Scientist: The target is a VOC domain-containing protein from Candidatus Bathyarchaeota archaeon.

Target sequence: MTEESYFCHMIIPSKDYEKSKIFYKNVFNWKVQEQPGTSHIDILPQSGKGISAELDADEAVVVPSIYTTDIDAKLKLIEEFGGKILQGRTIIGNETQLGSFALFEDSNGNKMCLYSEEKMNENEN

Starting binder: MDRIKKFTIGGDPHEYTLRIREDGTVILYRDGEKISERRKLSDLQDPSRLVMEAIISLVIRLWRKAQ

A model of the two together, with the target as the first chain:
Amino acid sequence: MTEESYFCHMIIPSKDYEKSKIFYKNVFNWKVQEQPGTSHIDILPQSGKGISAELDADEAVVVPSIYTTDIDAKLKLIEEFGGKILQGRTIIGNETQLGSFALFEDSNGNKMCLYSEEKMNENEN
Amino acid sequence: MDRIKKFTIGGDPHEYTLRIREDGTVILYRDGEKISERRKLSDLQDPSRLVMEAIISLVIRLWRKAQ
Repeated sequence: MTEESYFCHMIIPSKDYEKSKIFYKNVFNWKVQEQPGTSHIDILPQSGKGISAELDADEAVVVPSIYTTDIDAKLKLIEEFGGKILQGRTIIGNETQLGSFALFEDSNGNKMCLYSEEKMNENEN
Repeated sequence: MDRIKKFTIGGDPHEYTLRIREDGTVILYRDGEKISERRKLSDLQDPSRLVMEAIISLVIRLWRKAQ
């Protein structure tokens, strides 16, 4: 049984965090969460609808992330339809306890992340 | 009670700790130092989504630094 993939996160470049915080707060009334000593700031819609974004001073481009249930199958299709794998499926943690990810470019060279909680092949019972 | 998961990522020398508080706050540590904190801003936000966001943010940043 296949679950539809969906956008789950994105990174938005920001060279001026103060201007970005003012922009998103006043234009969209979104909450801003800062972490002292880090180079990222989360922008969170109040309703919980949609996806959250992260402002990042070190990133040069927007990086969307897509949740999927079968990264290996998607990587095969990505290459078939003109994409490029930048980092193959990589498990987060010793096993699949936190999931796995991959990095790719779509057919137009846009950098993207795939993420999955791939615990379907492990029996927890 | 808080849920705590310790983990590593291949190719990265640091040890990470994910803490999920009962109020839904998700905290990420690297070698014992807090590197992010995501608080639930409405009752509509699920802690599992905050975990997903924390992990995705980490792996993209690690990949960027490895480039």

All structures and effects discussed here are computed predictions, not measurements.

In the first round, does the binder with F7L and S42T retain, exceed or fall short of the starting design's binding?

Colleague: It is predicted to retain it, and the starting design stays the current lead. F7, on the first strand, rests against target I92 and L98, which the smaller leucine only grazes. In a loop, threonine loses S42's hydrogen bond to the target's Q46 backbone. Neither contact seems essential.

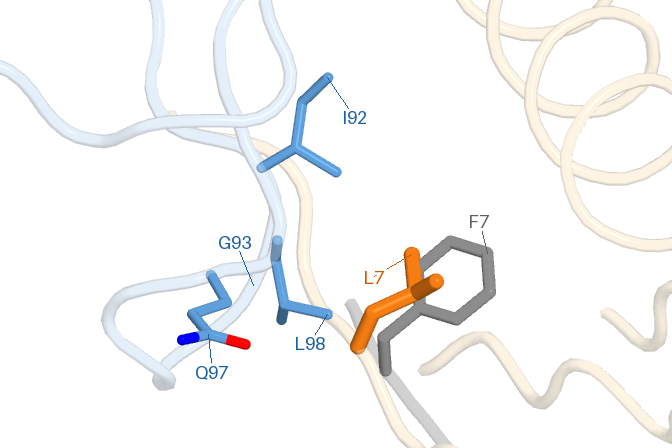
F7L beside target I92, G93 and L98, with the old side chain gray, the new one orange and target residues blue. In every panel, a dashed line is a polar contact in that particular model; the discussion ignores those that don't recur across predictions.

Scientist: How does G10Q change affinity?

Colleague: It probably raises it, so G10Q enters the current lead. Neither residue at this loop position touches the target steadily, so the contacts don't explain the gain. Replacing a flexible glycine may steady the loop.

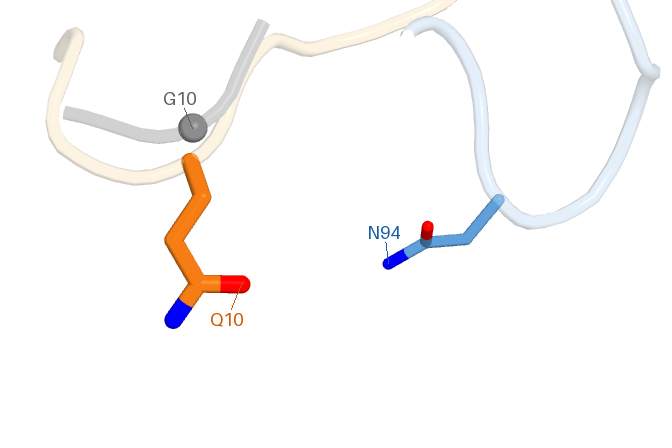
G10Q with target N94.

Scientist: Is the variant with L41F and R61I predicted to bind more strongly?

Colleague: No, it appears to bind more weakly. Phenylalanine in the loop covers much the same target patch as L41, around K31, Q33 and L44. On the helix, isoleucine gives up R61's hydrogen bond to target H40 and its salt bridges to E54 and D56. Losing charge beside acidic residues is the likelier cause.

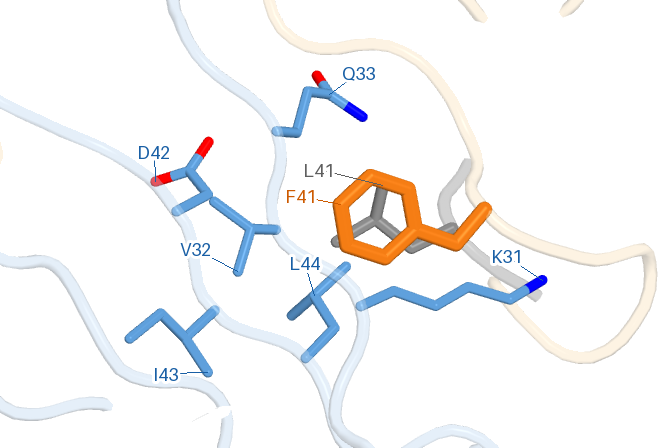
L41F with target K31, V32, Q33 and L44.

Scientist: Where do E37P, R38Y, L44I and Q45L together leave binding?

Colleague: Far short of the current lead, with no reliable binding arrangement predicted. On the fourth strand, E37's backbone bonds to target Q35, and R38 pairs with target D42 and E54. Proline cannot donate a backbone hydrogen bond and tyrosine lacks the charge, though the two loop mutations may also contribute.

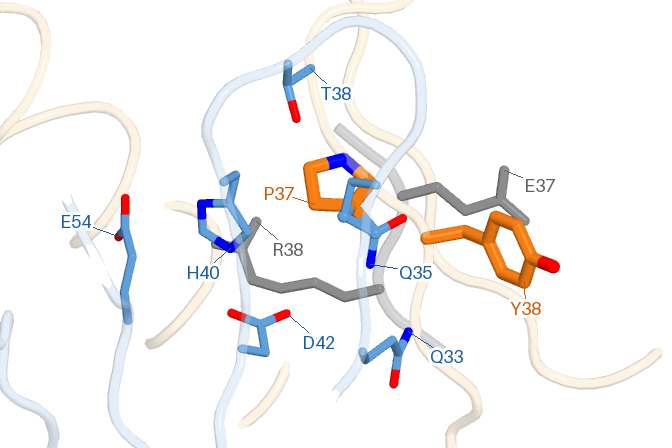
R38Y and E37P with target Q35, D42 and E54.

Scientist: What does V59S do to affinity?

Colleague: It probably lowers it. V59, on the helix, lies against target I92 and F101, while serine reaches only F101. The binder's L41 also loses a backbone bond to target K31. Thinner hydrophobic packing may matter in this background.

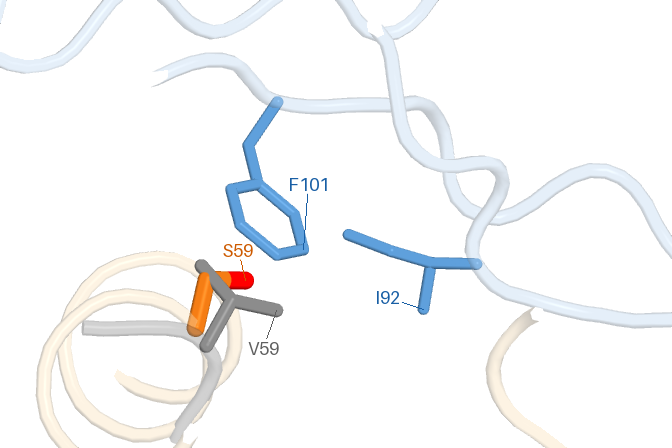
V59S with target I92 and F101.

Scientist: Should R38E, R49Q and R61K give stronger binding?

Colleague: No, it appears weaker. Glutamate at 38 bonds to target H40 but loses the salt bridges to D42 and E54. Glutamine drops R49's bond to the target's G50 backbone, and lysine at 61 keeps only the pairing with target E54. The arginines seem useful as a group.

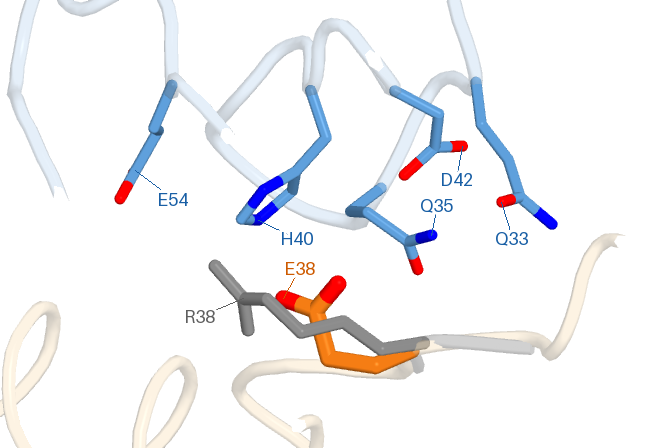
R38E with target H40, D42 and E54.

Scientist: Do L50A, I56R, R61H and W63Y, all on the helix, retain, exceed or fall short of the current lead's binding?

Colleague: They are predicted to fall short, and the binder shifts. R56 adds a hydrogen bond to target S65, H61 trades salt bridges for hydrogen bonds, and position 50 stays out of contact. Y63 leaves tryptophan's site around target L86 and L103 for T90, I92 and F101. Binder T8 and E37 lose their backbone bonds, which may outweigh the new contacts.

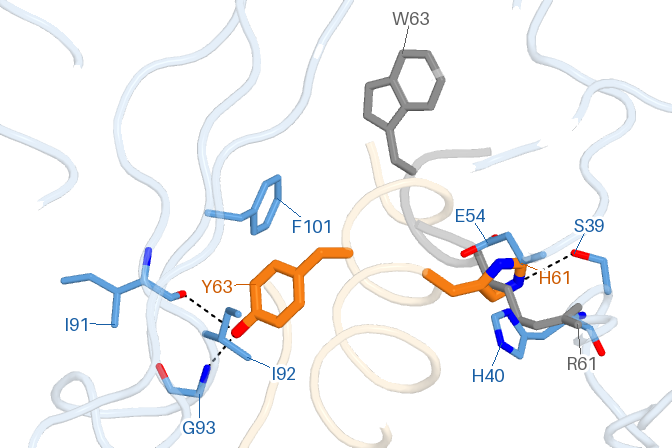
W63Y and R61H with target H40, E54, I92 and F101, the old binder laid onto the new pose.

Scientist: How do I9W and I56W affect affinity?

Colleague: They probably lower it sharply, and no dependable complex emerges. Loop residue I9 only brushes target I92, but I56 sits against the target's sheet at H9, S65 and Y115. Tryptophan may be too bulky at either site.

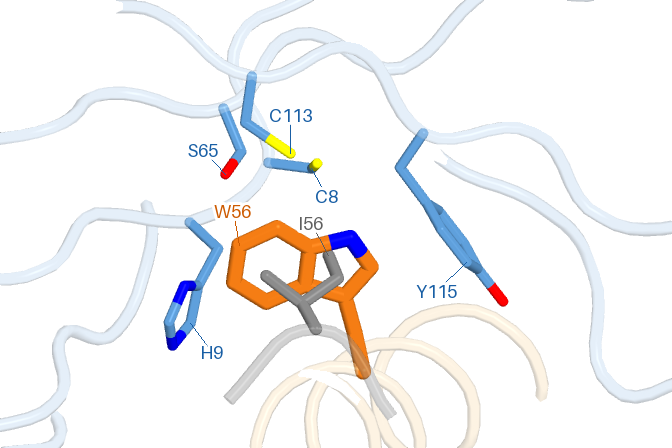
I56W with target H9, S65 and Y115.

Scientist: Is binding predicted to be stronger with Q45P and I56R?

Colleague: No, it appears far weaker, and the binder's placement is uncertain. Q45 normally touches target L44, and proline could distort its loop. Arginine brings charge into I56's packing site, but the previous I56R variant still docked, so it may not be solely responsible.

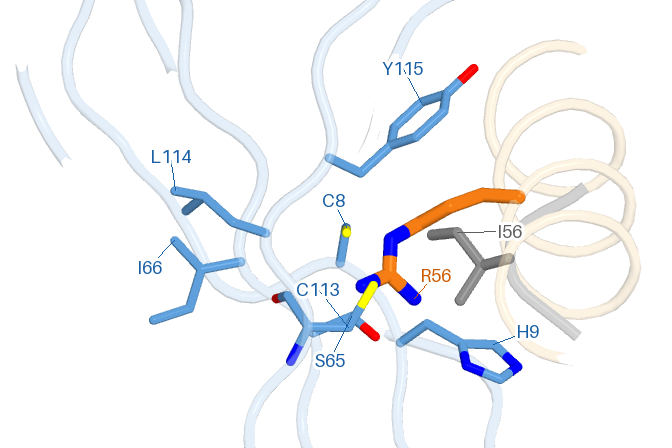
I56R with target H9, S65 and Y115, the variant laid onto the earlier design's pose.

Scientist: How does binding compare with R39S, L41W, S42D and I56Q?

Colleague: It is predicted to fall far short, again without a convincing complex. The three loop positions normally hold the target around K31, Q33 and Q46, and glutamine makes position 56 polar. Their effects can't be separated, but every variant replacing I56 has lost ground.

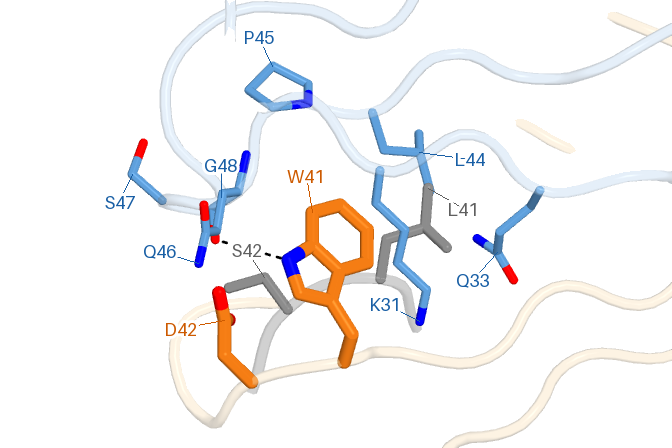
L41W and S42D with target K31, Q33, L44 and Q46.

Scientist: What happens to affinity with M52R and I55L?

Colleague: It probably rises, and both helix mutations join the current lead. Arginine keeps methionine's packing on target C8 and Y115, reaches Y67, bonds to Y6 and forms a salt bridge with E117. Its long stem and charged tip seem to suit an aromatic patch with an acidic edge. L55 keeps target I92 and adds L98, so either mutation could help.

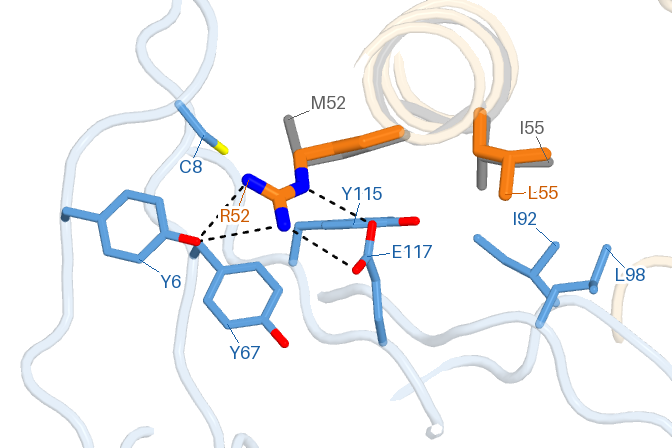
M52R and I55L with target Y6, Y67, I92, L98, Y115 and E117.

Scientist: Are R49D and S57A expected to strengthen binding?

Colleague: No, it appears much weaker, with no trustworthy placement. R49 bonds to the target backbone at G48 and G50, and S57 to target E54. Aspartate cannot donate hydrogen bonds to backbone carbonyls as arginine does, and alanine has no hydroxyl, so both helix anchors are probably lost.

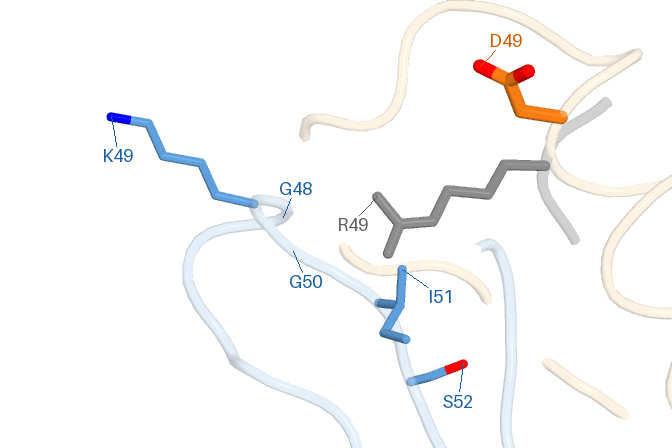
R49D with target G48, G50 and S52.

Scientist: Does the variant with F7W and R49Q retain, exceed or fall short of the current lead's binding?

Colleague: It is predicted to fall far short. W7 touches target I92, G93 and L98 as phenylalanine does, but binder T8 and Q10 lose the backbone bonds they make by now to target G93 and I91. The larger ring may displace that loop. Glutamine also loses R49's bonds to the target backbone.

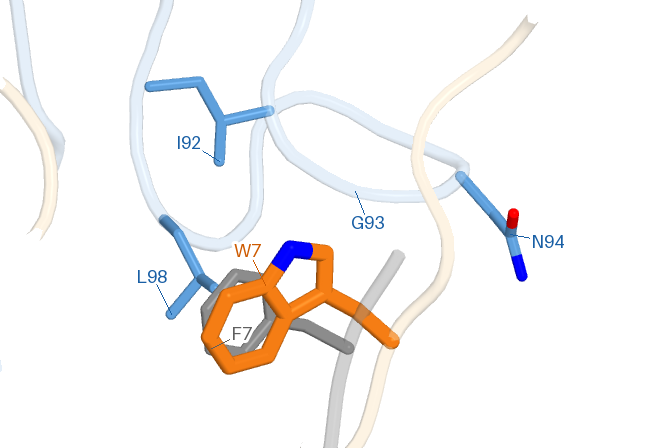
F7W with target I92, G93 and L98.

Scientist: How does I60V change affinity?

Colleague: It probably leaves it unchanged, and the current lead keeps isoleucine. Valine still meets target I11 and C113 from the helix and also touches V63. Either branched hydrophobic side chain seems to fit.

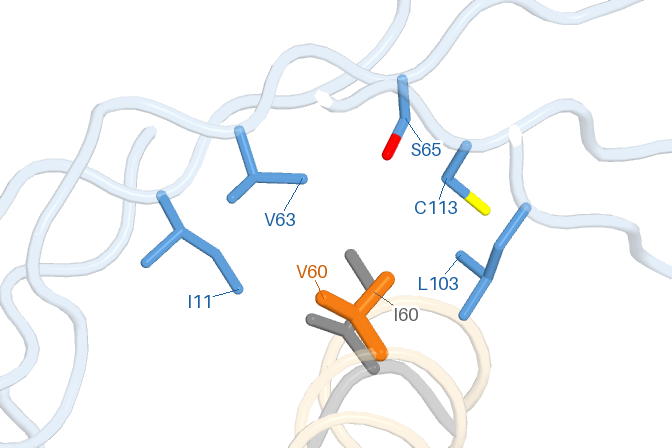
I60V with target I11, V63 and C113.

Scientist: Is the variant with I9V, V59S and W63Y predicted to bind more strongly?

Colleague: Yes, it appears to, and all three are kept. Tyrosine gives up tryptophan's hydrogen bond to target Q87 and its contacts with T90 and F101, settling against L86, Q87, L103 and K111. V9 only skims the target around I92, S59 keeps F101, and binder L55 gains target Y115. V59S lost ground alone and W63Y did so in another combination, so context seems to matter.

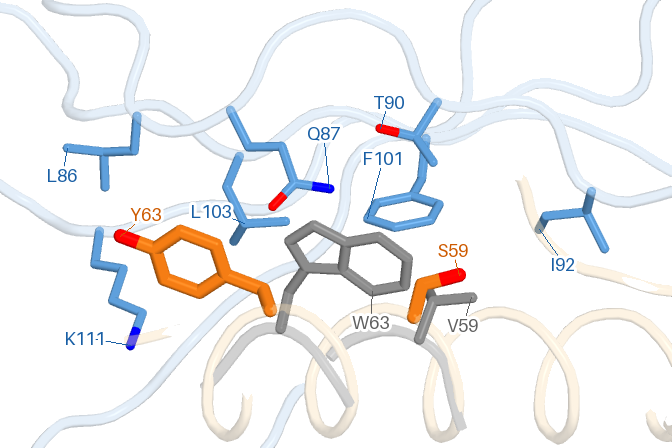
W63Y and V59S with target L86, Q87, F101, L103 and K111.

Scientist: Where do S42A, L44S, L62I and A66S leave binding?

Colleague: It is predicted to exceed the current lead's, so all four carry forward. In the loop, A42 stays loosely near target Q46, and S44 has less contact with target S47 than leucine had. On the helix, position 62 remains out of contact, while S66 just grazes target Q87. These contacts don't explain the gain.

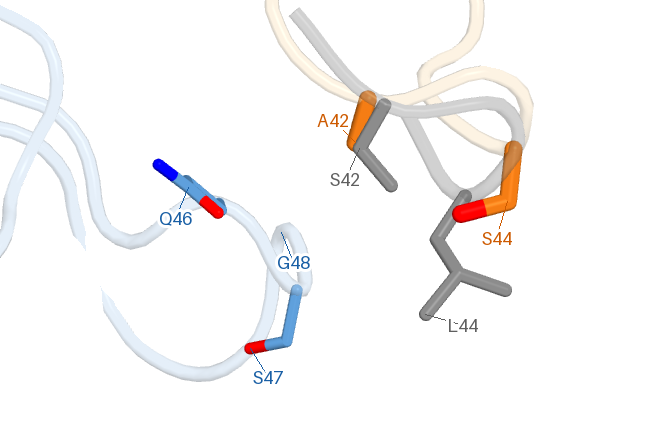
S42A and L44S with target Q46, S47 and G48.

Scientist: What do Q10W and K34F do to affinity?

Colleague: They probably lower it. Tryptophan keeps the backbone pairing with target I91 but loses glutamine's additional hydrogen bond there and its packing on T90 and I91. On the fourth strand, F34 rests on target P36, which lysine hardly reaches, but that apparently doesn't compensate.

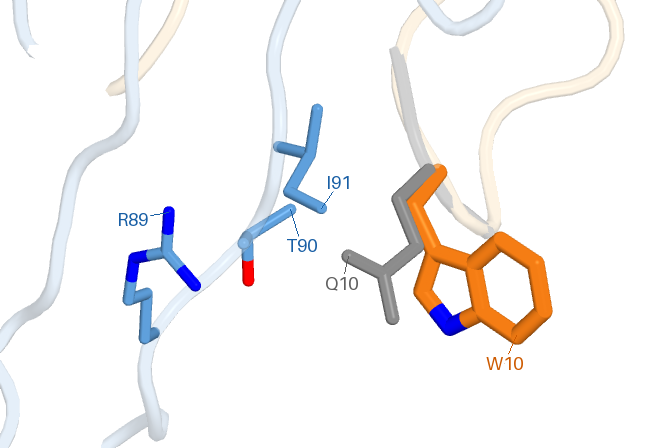
Q10W with target R89, T90 and I91.

Scientist: Which design comes out best overall?

Colleague: The one carrying I9V, G10Q, S42A, L44S, M52R, I55L, V59S, L62I, W63Y and A66S. It is predicted to bind far better than the start, with a confidently modelled interface.

Final binder: MDRIKKFTVQGDPHEYTLRIREDGTVILYRDGEKISERRKLADSQDPSRLVREALISLSIRIYRKSQ

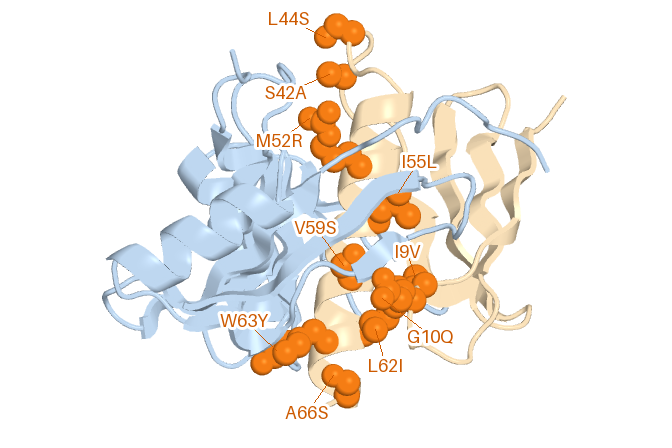
The final complex, with the target pale blue, the binder pale orange and side chains that differ from the start as orange spheres.

Scientist: What does this target want from a binder?

Colleague: The predictions favor a helix that lays moderately sized hydrophobic side chains on the target's sheet: isoleucine at 56, isoleucine or valine at 60, and leucine at 55. Tyrosine at 63 suits target L86 and L103, at least alongside V9 and S59.

Around that core they favor arginines: R38, R61 and R64 facing the target's acidic D42, E54, D56 and E59, R52 reaching E117, and R49 holding the backbone at G48 and G50. Binder E53 and S57 add hydrogen bonds to target S52 and E54. At the edge, F7 covers target I92 and L98, while T8 and Q10 pair with the target backbone.

The predictions disfavor removing those arginines, putting bulky or polar residues at 56, tryptophan at 7, 9, 10 or 41, and proline at 37 or 45. These warnings come from combined mutations, so each is tentative for any single position.